Designing a minibinder against a bacterial Dabb family protein

The target is a Dabb family protein from bacteria.

Target sequence: MLKVTQHLFVFSLLFLGFVQCTSNTAQNNTSATTENTLDTRIIHTVIFSLKHEAGSPEERQFLDDARTILTAIPGVEEFEVRKQVSQKNEYQFGFSMKFADQQAYDKYNQHPEHIAFVEKRWKKEVTDFLEIDYEQMNLQ

Starting binder sequence: DNYRYYDLRIRQIRYDDDTGDAIYAKRIDIRFKVDSNGVLVGITIETESREPDLSDDPDQSLFYF

Predicted structure:
């Protein structure tokens, strides 16, 4: 395991605070177990910024193209394009999508249209991003 | 044998404006350990920060969403 805190110390401080701020200690409760249908899909999210001037046609074109290309890839569910409005970060936009399981997610990552989008558009037009992938937890 | 694990995976990337290469990458993987009663009993956090190697190393997947 390698711990490295480098680059943009100001960001690293905020980032470290983010990592260390959640300490959820669930109590050991004897509770009635409720069987329910848990959404077990992987929630894949990214917030990002673009090189394009804010409000430009190029900005809109990137968002429209991303939606068109990525929603056509098999296994992508509930694709959404969002404007990031929190004052606690500087990212501009967000995407989210869901995958039935890790196999579906891996197939997405390796899909030729995804690879092409990453190489031809994402890497060229995005300045930085923060990806968060998570699952619904079943806590009692 | 009676534990369930949940993963939260975080990736952060910044690209060089001139080359398009990743000049900063950070990975944070958080694993939540939950017992058969649904009680959270452990949290494991692993982090990695590095400048990307331009080889065909599979670890370059840290630099794509």
């Amino acid at each position: 395991m390698l711990k490295v805190t480098q680059h943009l110390f100001v960001f690293s401080l905020l980032f470290l605070g983010f990592v260390q701020c959640t300490s959820n200690t669930a109590q050991n409760n004897t509770s009635a177990t409720t069987e329910n249908t848990l959404d077990t899909r992987i929630i894949h999210t990214v917030i990002f910024s673009l090189k394009h001037e804010a409000g430009s046609p190029e900005e809109r074109q990137f968002l429209d193209d991303a939606r068109t290309i990525l929603t056509a890839i098999p296994g992508v569910e509930e694709f959404e394009v969002r404007k990031q409005v929190s004052q606690k970060n500087e990212y501009q936009f967000g995407f989210s999508m869901k995958f039935a399981d890790q196999q579906a997610y891996d197939k997405y990552n390796q899909h030729p249209e995804h690879i092409a989008f990453v190489e031809k558009r994402w890497k060229k037009e995005v300045t930085d991003f923060l990806e968060i992938d998570y699952e619904q937890m079943n806590l009692q | 044998d009676n534990y369930r694990y949940y993963d939260l995976r975080i990736r952060q990337i910044r690209y060089d404006d001139d080359t398009g290469d990743a000049i900063y990458a950070k990975r944070i993987d958080i694993r939540f350990k939950v017992d058969s009663n649904g009680v959270l009993v452990g949290i494991t956090i692993e982090t990695e920060s590095r400048e990307p190697d331009l080889s065909d190393d599979p670890d370059q997947s840290l630099f794509y969403f």

All structures and binding outcomes here come from computed models of the complex, not from measurements.

With the starting design as the reference, what does I23N do in the binder's second strand?

Result: Predicted binding is about the same, and the reference stays. The pose shifts, but neither the hydrophobic isoleucine nor the polar asparagine keeps a consistent contact with the target.

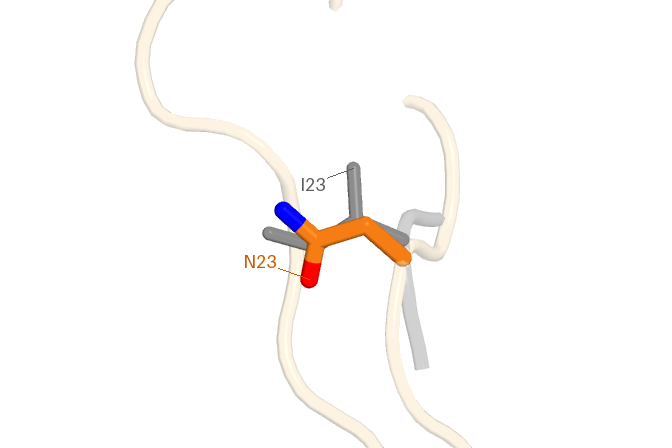
I23N, with the old side chain gray and the new one orange; target residues, blue in close-ups, are too distant to appear here. Only one of the repeated predictions is pictured each time, with dashes for its possible hydrogen bonds; the text counts only contacts that most of the models share.

What follows from F32V, further along that strand?

Result: This candidate is less likely to bind, by the model, and is set aside. Binder Phe32 rests against target Met137, whereas the valine version cannot be placed reliably. Aromatic rings pair well with methionine, and valine may be too short to fill the same space.

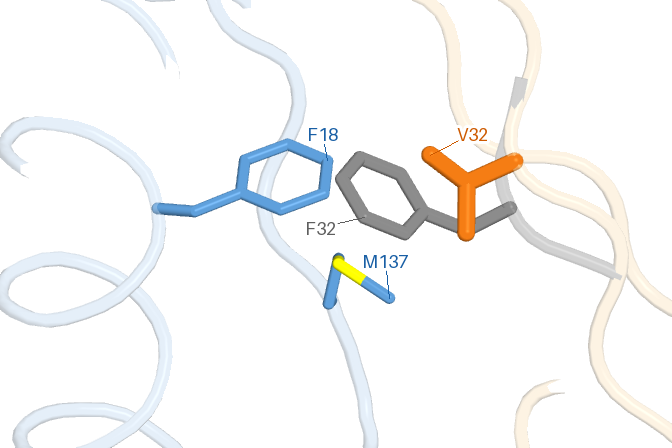
F32V beside target Phe18 and Met137.

How does K26Y + F63Y fare, with tyrosines in the second strand and the C-terminal loop?

Result: The model sees little difference, so the reference is unchanged. Binder position 26 has no lasting contact either way, and either ring at 63 only grazes target Phe129. The pose moves and binder Phe65 reaches target Met97, without evident benefit.

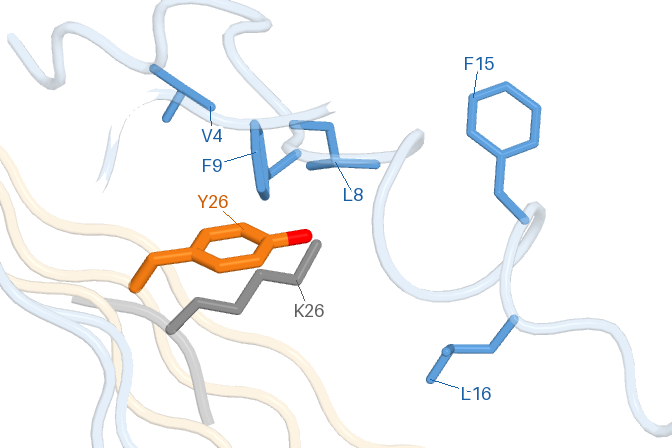
K26Y with target Val4, Leu8, Phe9, Phe15 and Leu16.

What if R11H + R14L replaces two arginines in the first strand?

Result: A large predicted loss, and neither mutation is kept. In the reference, binder Arg11 lies against target Glu131 and pairs with its backbone, while binder Arg14 forms a salt bridge with target Asp128. The candidate has no dependable pose. Removing positive charge opposite these acidic residues is a plausible cause, though the two effects cannot be separated.

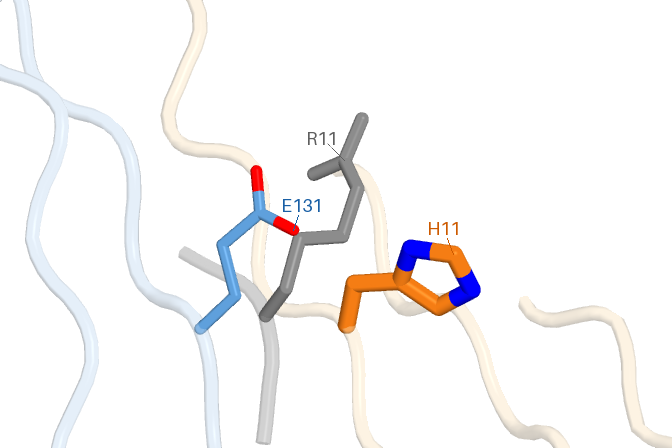
R11H next to target Glu131.

What does G20N do in the loop after the first strand?

Result: It brings a predicted gain and becomes the reference. Binder Gly20 only brushes target Lys123. In a shifted pose, Asn20 hydrogen-bonds to target Lys51 and lies against target Lys123 and Lys124. An amide can accept a hydrogen bond from lysine and offers surface that glycine lacks, which probably explains the gain.

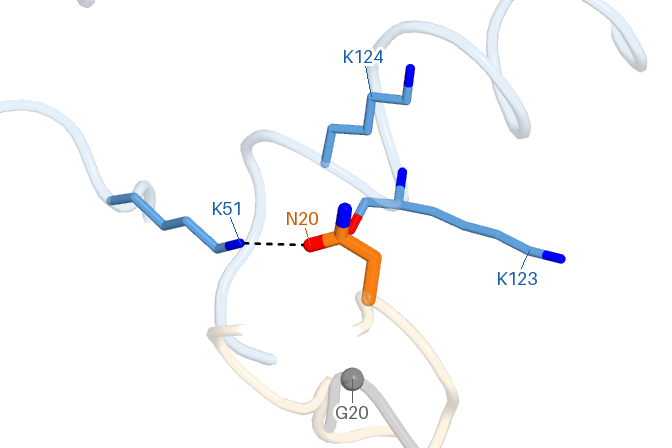
G20N among target Lys51, Lys123 and Lys124.

How does the first strand respond to L8K + I13F?

Result: By the model, binding is far less likely, and the pair is dropped. Binder Leu8 sits against target Ile132 and Tyr134, and binder Ile13 meets target Phe129 through both backbone and side chain. The mutated binder finds no trustworthy placement. Lysine may bring charge into a hydrophobic patch, phenylalanine may crowd the paired strands, or both.

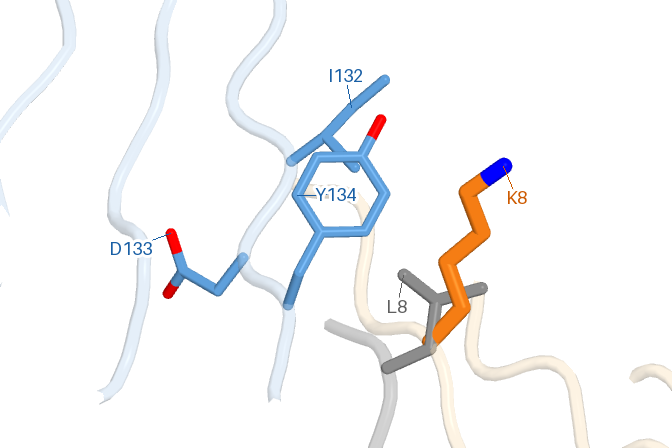
L8K beside target Ile132, Asp133 and Tyr134.

What about Q12V + R14Y in the same strand?

Result: The predicted loss is large, so the reference stands. Binder Gln12 hydrogen-bonds to target Tyr91 and touches target Leu130, while binder Arg14 lies against target Asp128. The candidate's pose is too uncertain to interpret. Valine cannot make the side-chain hydrogen bond and tyrosine has no positive charge, so either could be responsible.

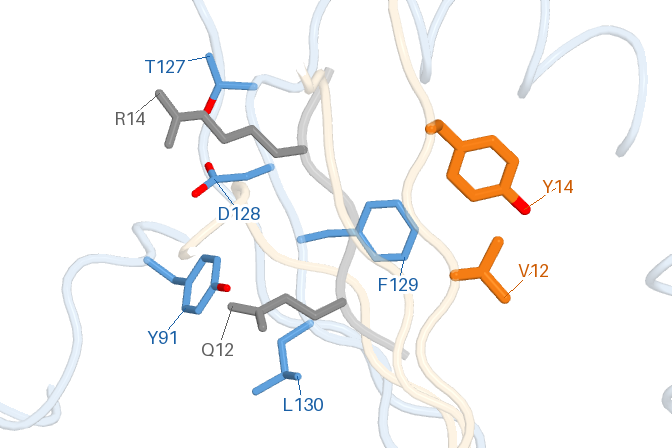
Q12V + R14Y laid onto the earlier pose, with target Tyr91, Thr127, Asp128, Phe129 and Leu130.

What happens with R9P + I13V, also in the first strand?

Result: This candidate is more likely to bind, by the model, and takes over as the reference. Binder Arg9 forms a salt bridge with target Asp133, hydrogen-bonds to target Gln102 and touches target Tyr105. Pro9 gives these up but keeps its packing and backbone hydrogen bond with Asp133. Binder Val13 holds target Phe129 as isoleucine does, and target Leu130 now meets binder Ile10 instead of Gln12.

The contacts do not explain the gain. Proline may stiffen the backbone in a useful shape, or valine may fit more easily, but neither is tested alone.

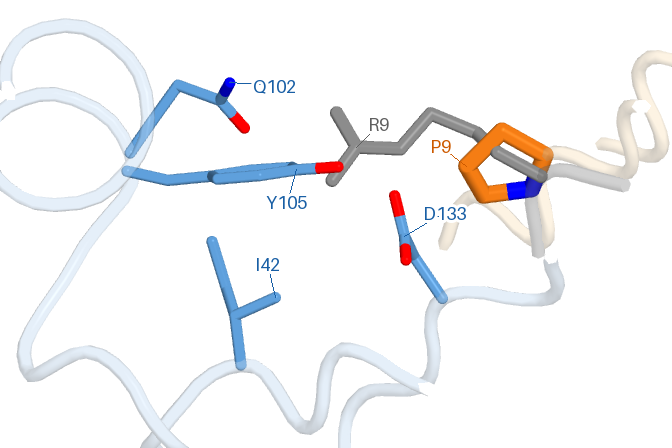
R9P with target Ile42, Gln102, Tyr105 and Asp133.

What does G38T do in the loop after the second strand?

Result: It causes a large predicted loss and is discarded. Binder Gly38 makes a backbone hydrogen bond with target Gln140, and with threonine the model cannot settle on a pose. Glycine allows backbone angles that a branched residue resists, and this loop may need them.

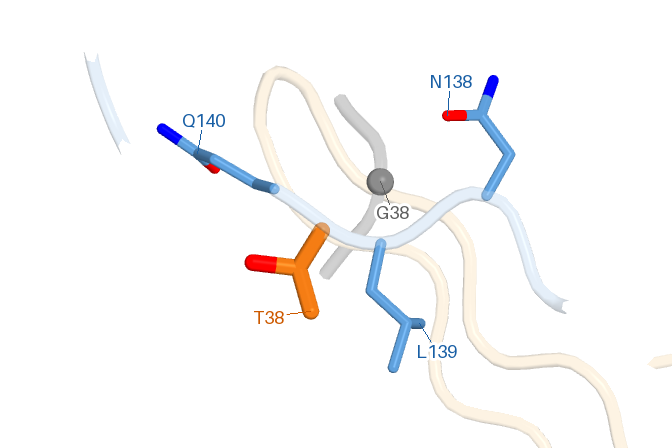
G38T laid onto the earlier pose, near target Asn138, Leu139 and Gln140.

How does S49E + P52G fare, in the third strand and the loop beyond it?

Result: The pair gives a predicted gain and is carried into the new reference. Neither position shows a stable target contact in this comparison, before or after. Elsewhere, binder Tyr15 gains a hydrogen bond to target Trp122, and binder Phe65 trades target Leu70 for Thr45. The benefit appears indirect and cannot be assigned to either mutation.

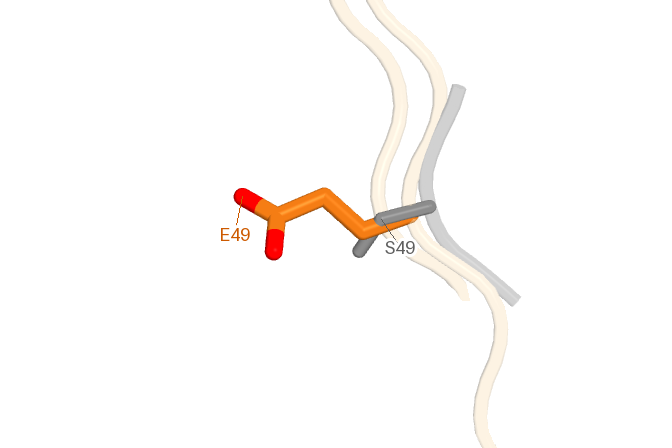
S49E, with no target residue near enough to be drawn.

What comes of L8I, which swaps leucine for its isomer in the first strand?

Result: The prediction is essentially level, and leucine stays. Binder Leu8 nestles against target Ile132 and Tyr134, whereas Ile8 only skims target Ile132 and Asp133. Other contacts lapse too, including binder Asp7's backbone hydrogen bond to target Glu135. The position seems to tolerate a looser hydrophobic fit.

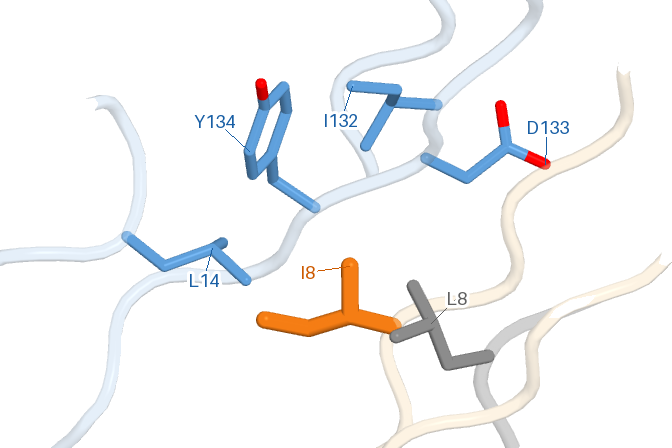
L8I with target Leu14, Ile132, Asp133 and Tyr134.

What does D17P + F65M do, changing a loop residue and the binder's last residue?

Result: Binding becomes more likely, by the model, and this candidate is the new reference. Binder Pro17 keeps the backbone hydrogen bond that Asp17 makes to target Lys51. At binder position 65, both residues contact target Val46 and Trp122 and bond through the backbone to target His114. Methionine, however, leaves target His44, Thr45, Phe95 and Met97 for Val118 and Phe129.

Further away, binder Val41 and Ile43 gain backbone pairing with target Leu13 and Phe11, respectively, and binder Leu40 settles against that leucine. A flexible methionine may suit the hydrophobic pocket better than a rigid ring, though proline could also help by stiffening its loop.

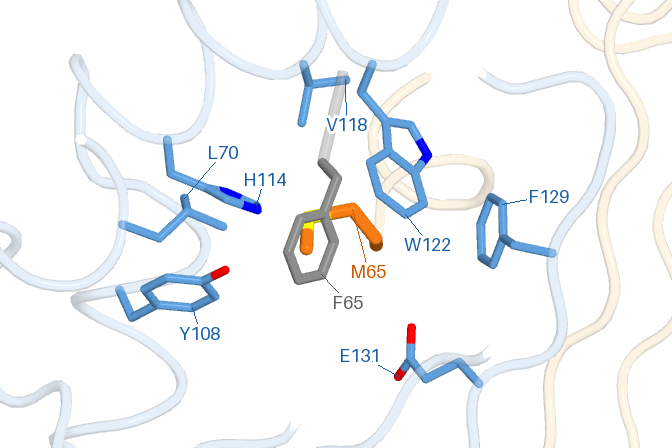
F65M with target residues including His114, Val118, Trp122 and Phe129.

What is the effect of E48A in the third strand?

Result: A predicted loss, so glutamate is retained. Binder Glu48 lies against target Gln6 and hydrogen-bonds to it, while Ala48 has no persistent partner. Contacts also rearrange around binder Tyr15, Asn20 and Tyr64, but the missing polar interaction is the simplest explanation.

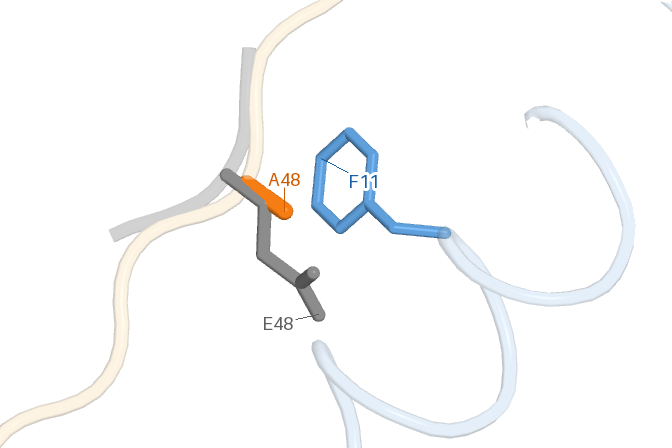
E48A with the old binder laid onto the new pose, near target Phe11.

How does F32N + Y64K fare, in the second strand and the C-terminal loop?

Result: The model makes this candidate far less likely to bind, and the reference holds. Binder Phe32 contacts target Met137, and binder Tyr64 leans on target Val118 while hydrogen-bonding to target Glu119. No reliable pose emerges once both rings are gone. Lost hydrophobic packing would agree with the F32V outcome, but the share due to Y64K is unknown.

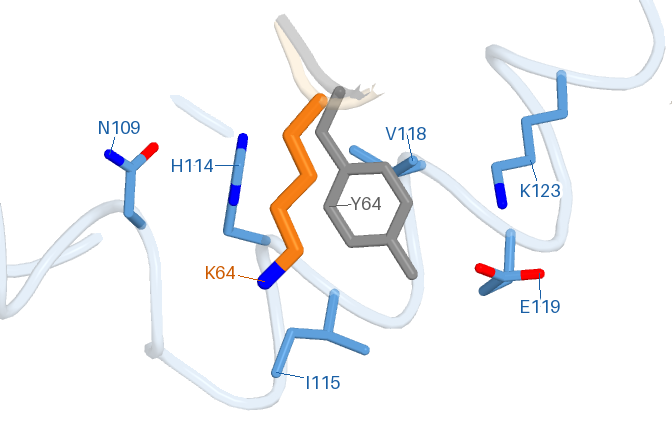
Y64K with target residues including Val118, Glu119 and Lys123.

What if D7Y + M65F puts tyrosine in the first strand and returns phenylalanine to the end?

Result: The outcome is a predicted loss, and neither mutation goes forward. Binder Tyr7 keeps the backbone hydrogen bond to target Glu135 and removes Asp7's like charge beside it. Binder Phe65 returns to target His44, Thr45, Phe95 and Met97, while binder Leu40, Val41 and Ile43 lose their hold on target Leu13 and Phe11. Those strand contacts arrive with Met65 and leave with it despite Pro17 remaining. This suggests that methionine matters, although D7Y clouds the comparison.

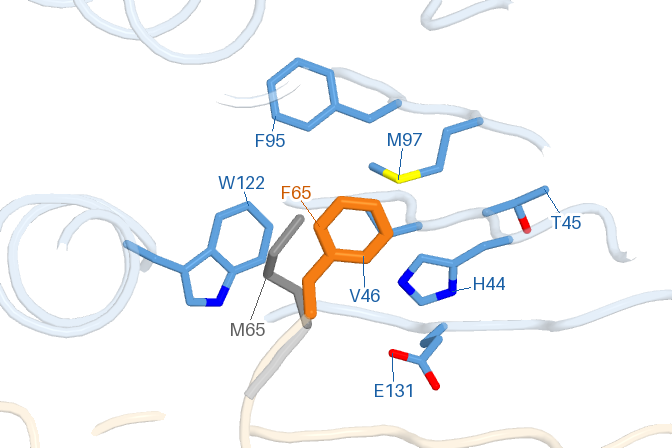
M65F with target residues including His44, Val46, Phe95, Met97 and Trp122.

What does D53E do in the loop after the third strand?

Result: Binding is less likely, by the model, so aspartate stays. Binder Asp53 makes glancing contact with target Leu2, which the longer Glu53 does not sustain. Binder Arg11 and Gln12 also lose their packing against target Glu131 and Leu130, though binder Ile10 picks up the latter. The local contacts do little to explain why so mild a mutation matters.

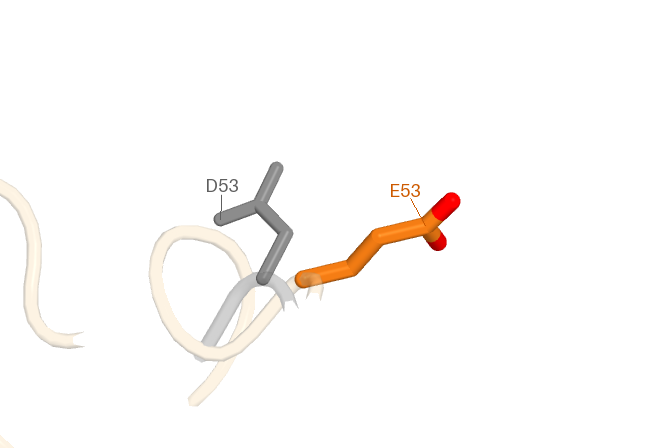
D53E with the old binder laid onto the new pose and no target residue close enough to show.

What follows from T44D in the third strand?

Result: It gives a predicted loss and is not adopted. Binder Thr44 lightly touches target Leu8, Phe9 and Val10, whereas Asp44 holds no regular contact. The pose shifts, and binder Leu40 and Tyr15 lose their packing against target Leu13 and Lys123, respectively. Aspartate is charged and a poor strand former, so it probably sits badly beside this hydrophobic stretch.

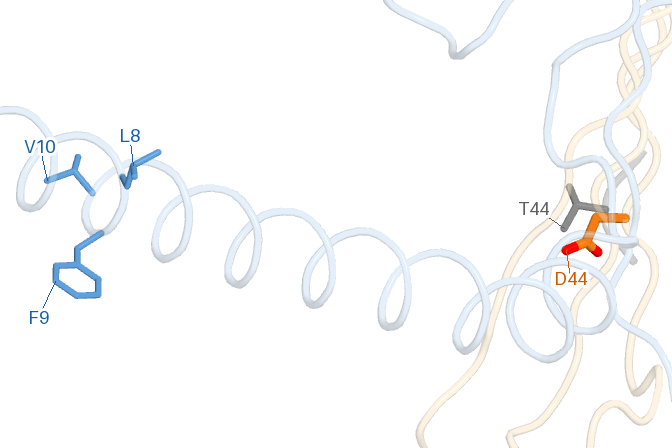
T44D beside target Leu8, Phe9 and Val10.

The best design overall carries R9P + I13V + D17P + G20N + S49E + P52G + F65M. By the model, it is far more likely to bind than the start, and its interface is predicted with confidence.

Final binder sequence: DNYRYYDLPIRQVRYDPDTNDAIYAKRIDIRFKVDSNGVLVGITIETEEREGDLSDDPDQSLFYM

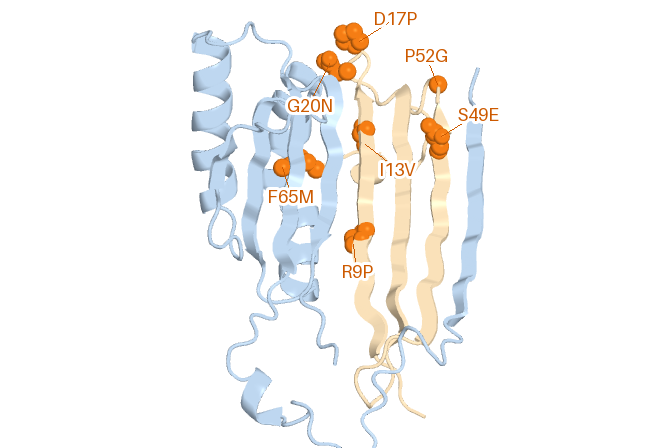
The final complex, with the target pale blue, the binder pale orange and side chains that differ from the start as orange spheres.

The predictions favor a binder that pairs backbones with two stretches of this target. The binder's first strand runs along target Thr127 to Glu135, and its third strand along target Lys3 to Leu13. In the first strand, the favored pattern has hydrophobic residues at 8, 10 and 13, with Pro9 and Val13 supported as a pair. It also keeps Gln12 for target Tyr91, Tyr15 for target Trp122, and Arg11 and Arg14 opposite the target's acidic residues.

Elsewhere on the binder, the predictions favor an amide at 20 among the target's lysines, an aromatic ring at 32 against target Met137, glycine at 38, and glutamate at 48 for target Gln6. Binder Tyr64 and Met65 cover the hydrophobic site around target Val118 and Trp122. The case for Met65 comes together with Pro17, just as that for Glu49 comes with Gly52.

The models argue against shrinking binder Phe32 or Glu48, putting threonine at 38, lengthening Asp53 or placing a negative charge at 44. On the evidence of paired mutations only, they also discourage removing Arg11, Gln12, Arg14 or Tyr64, and combining a charge at 8 with a bulky ring at 13.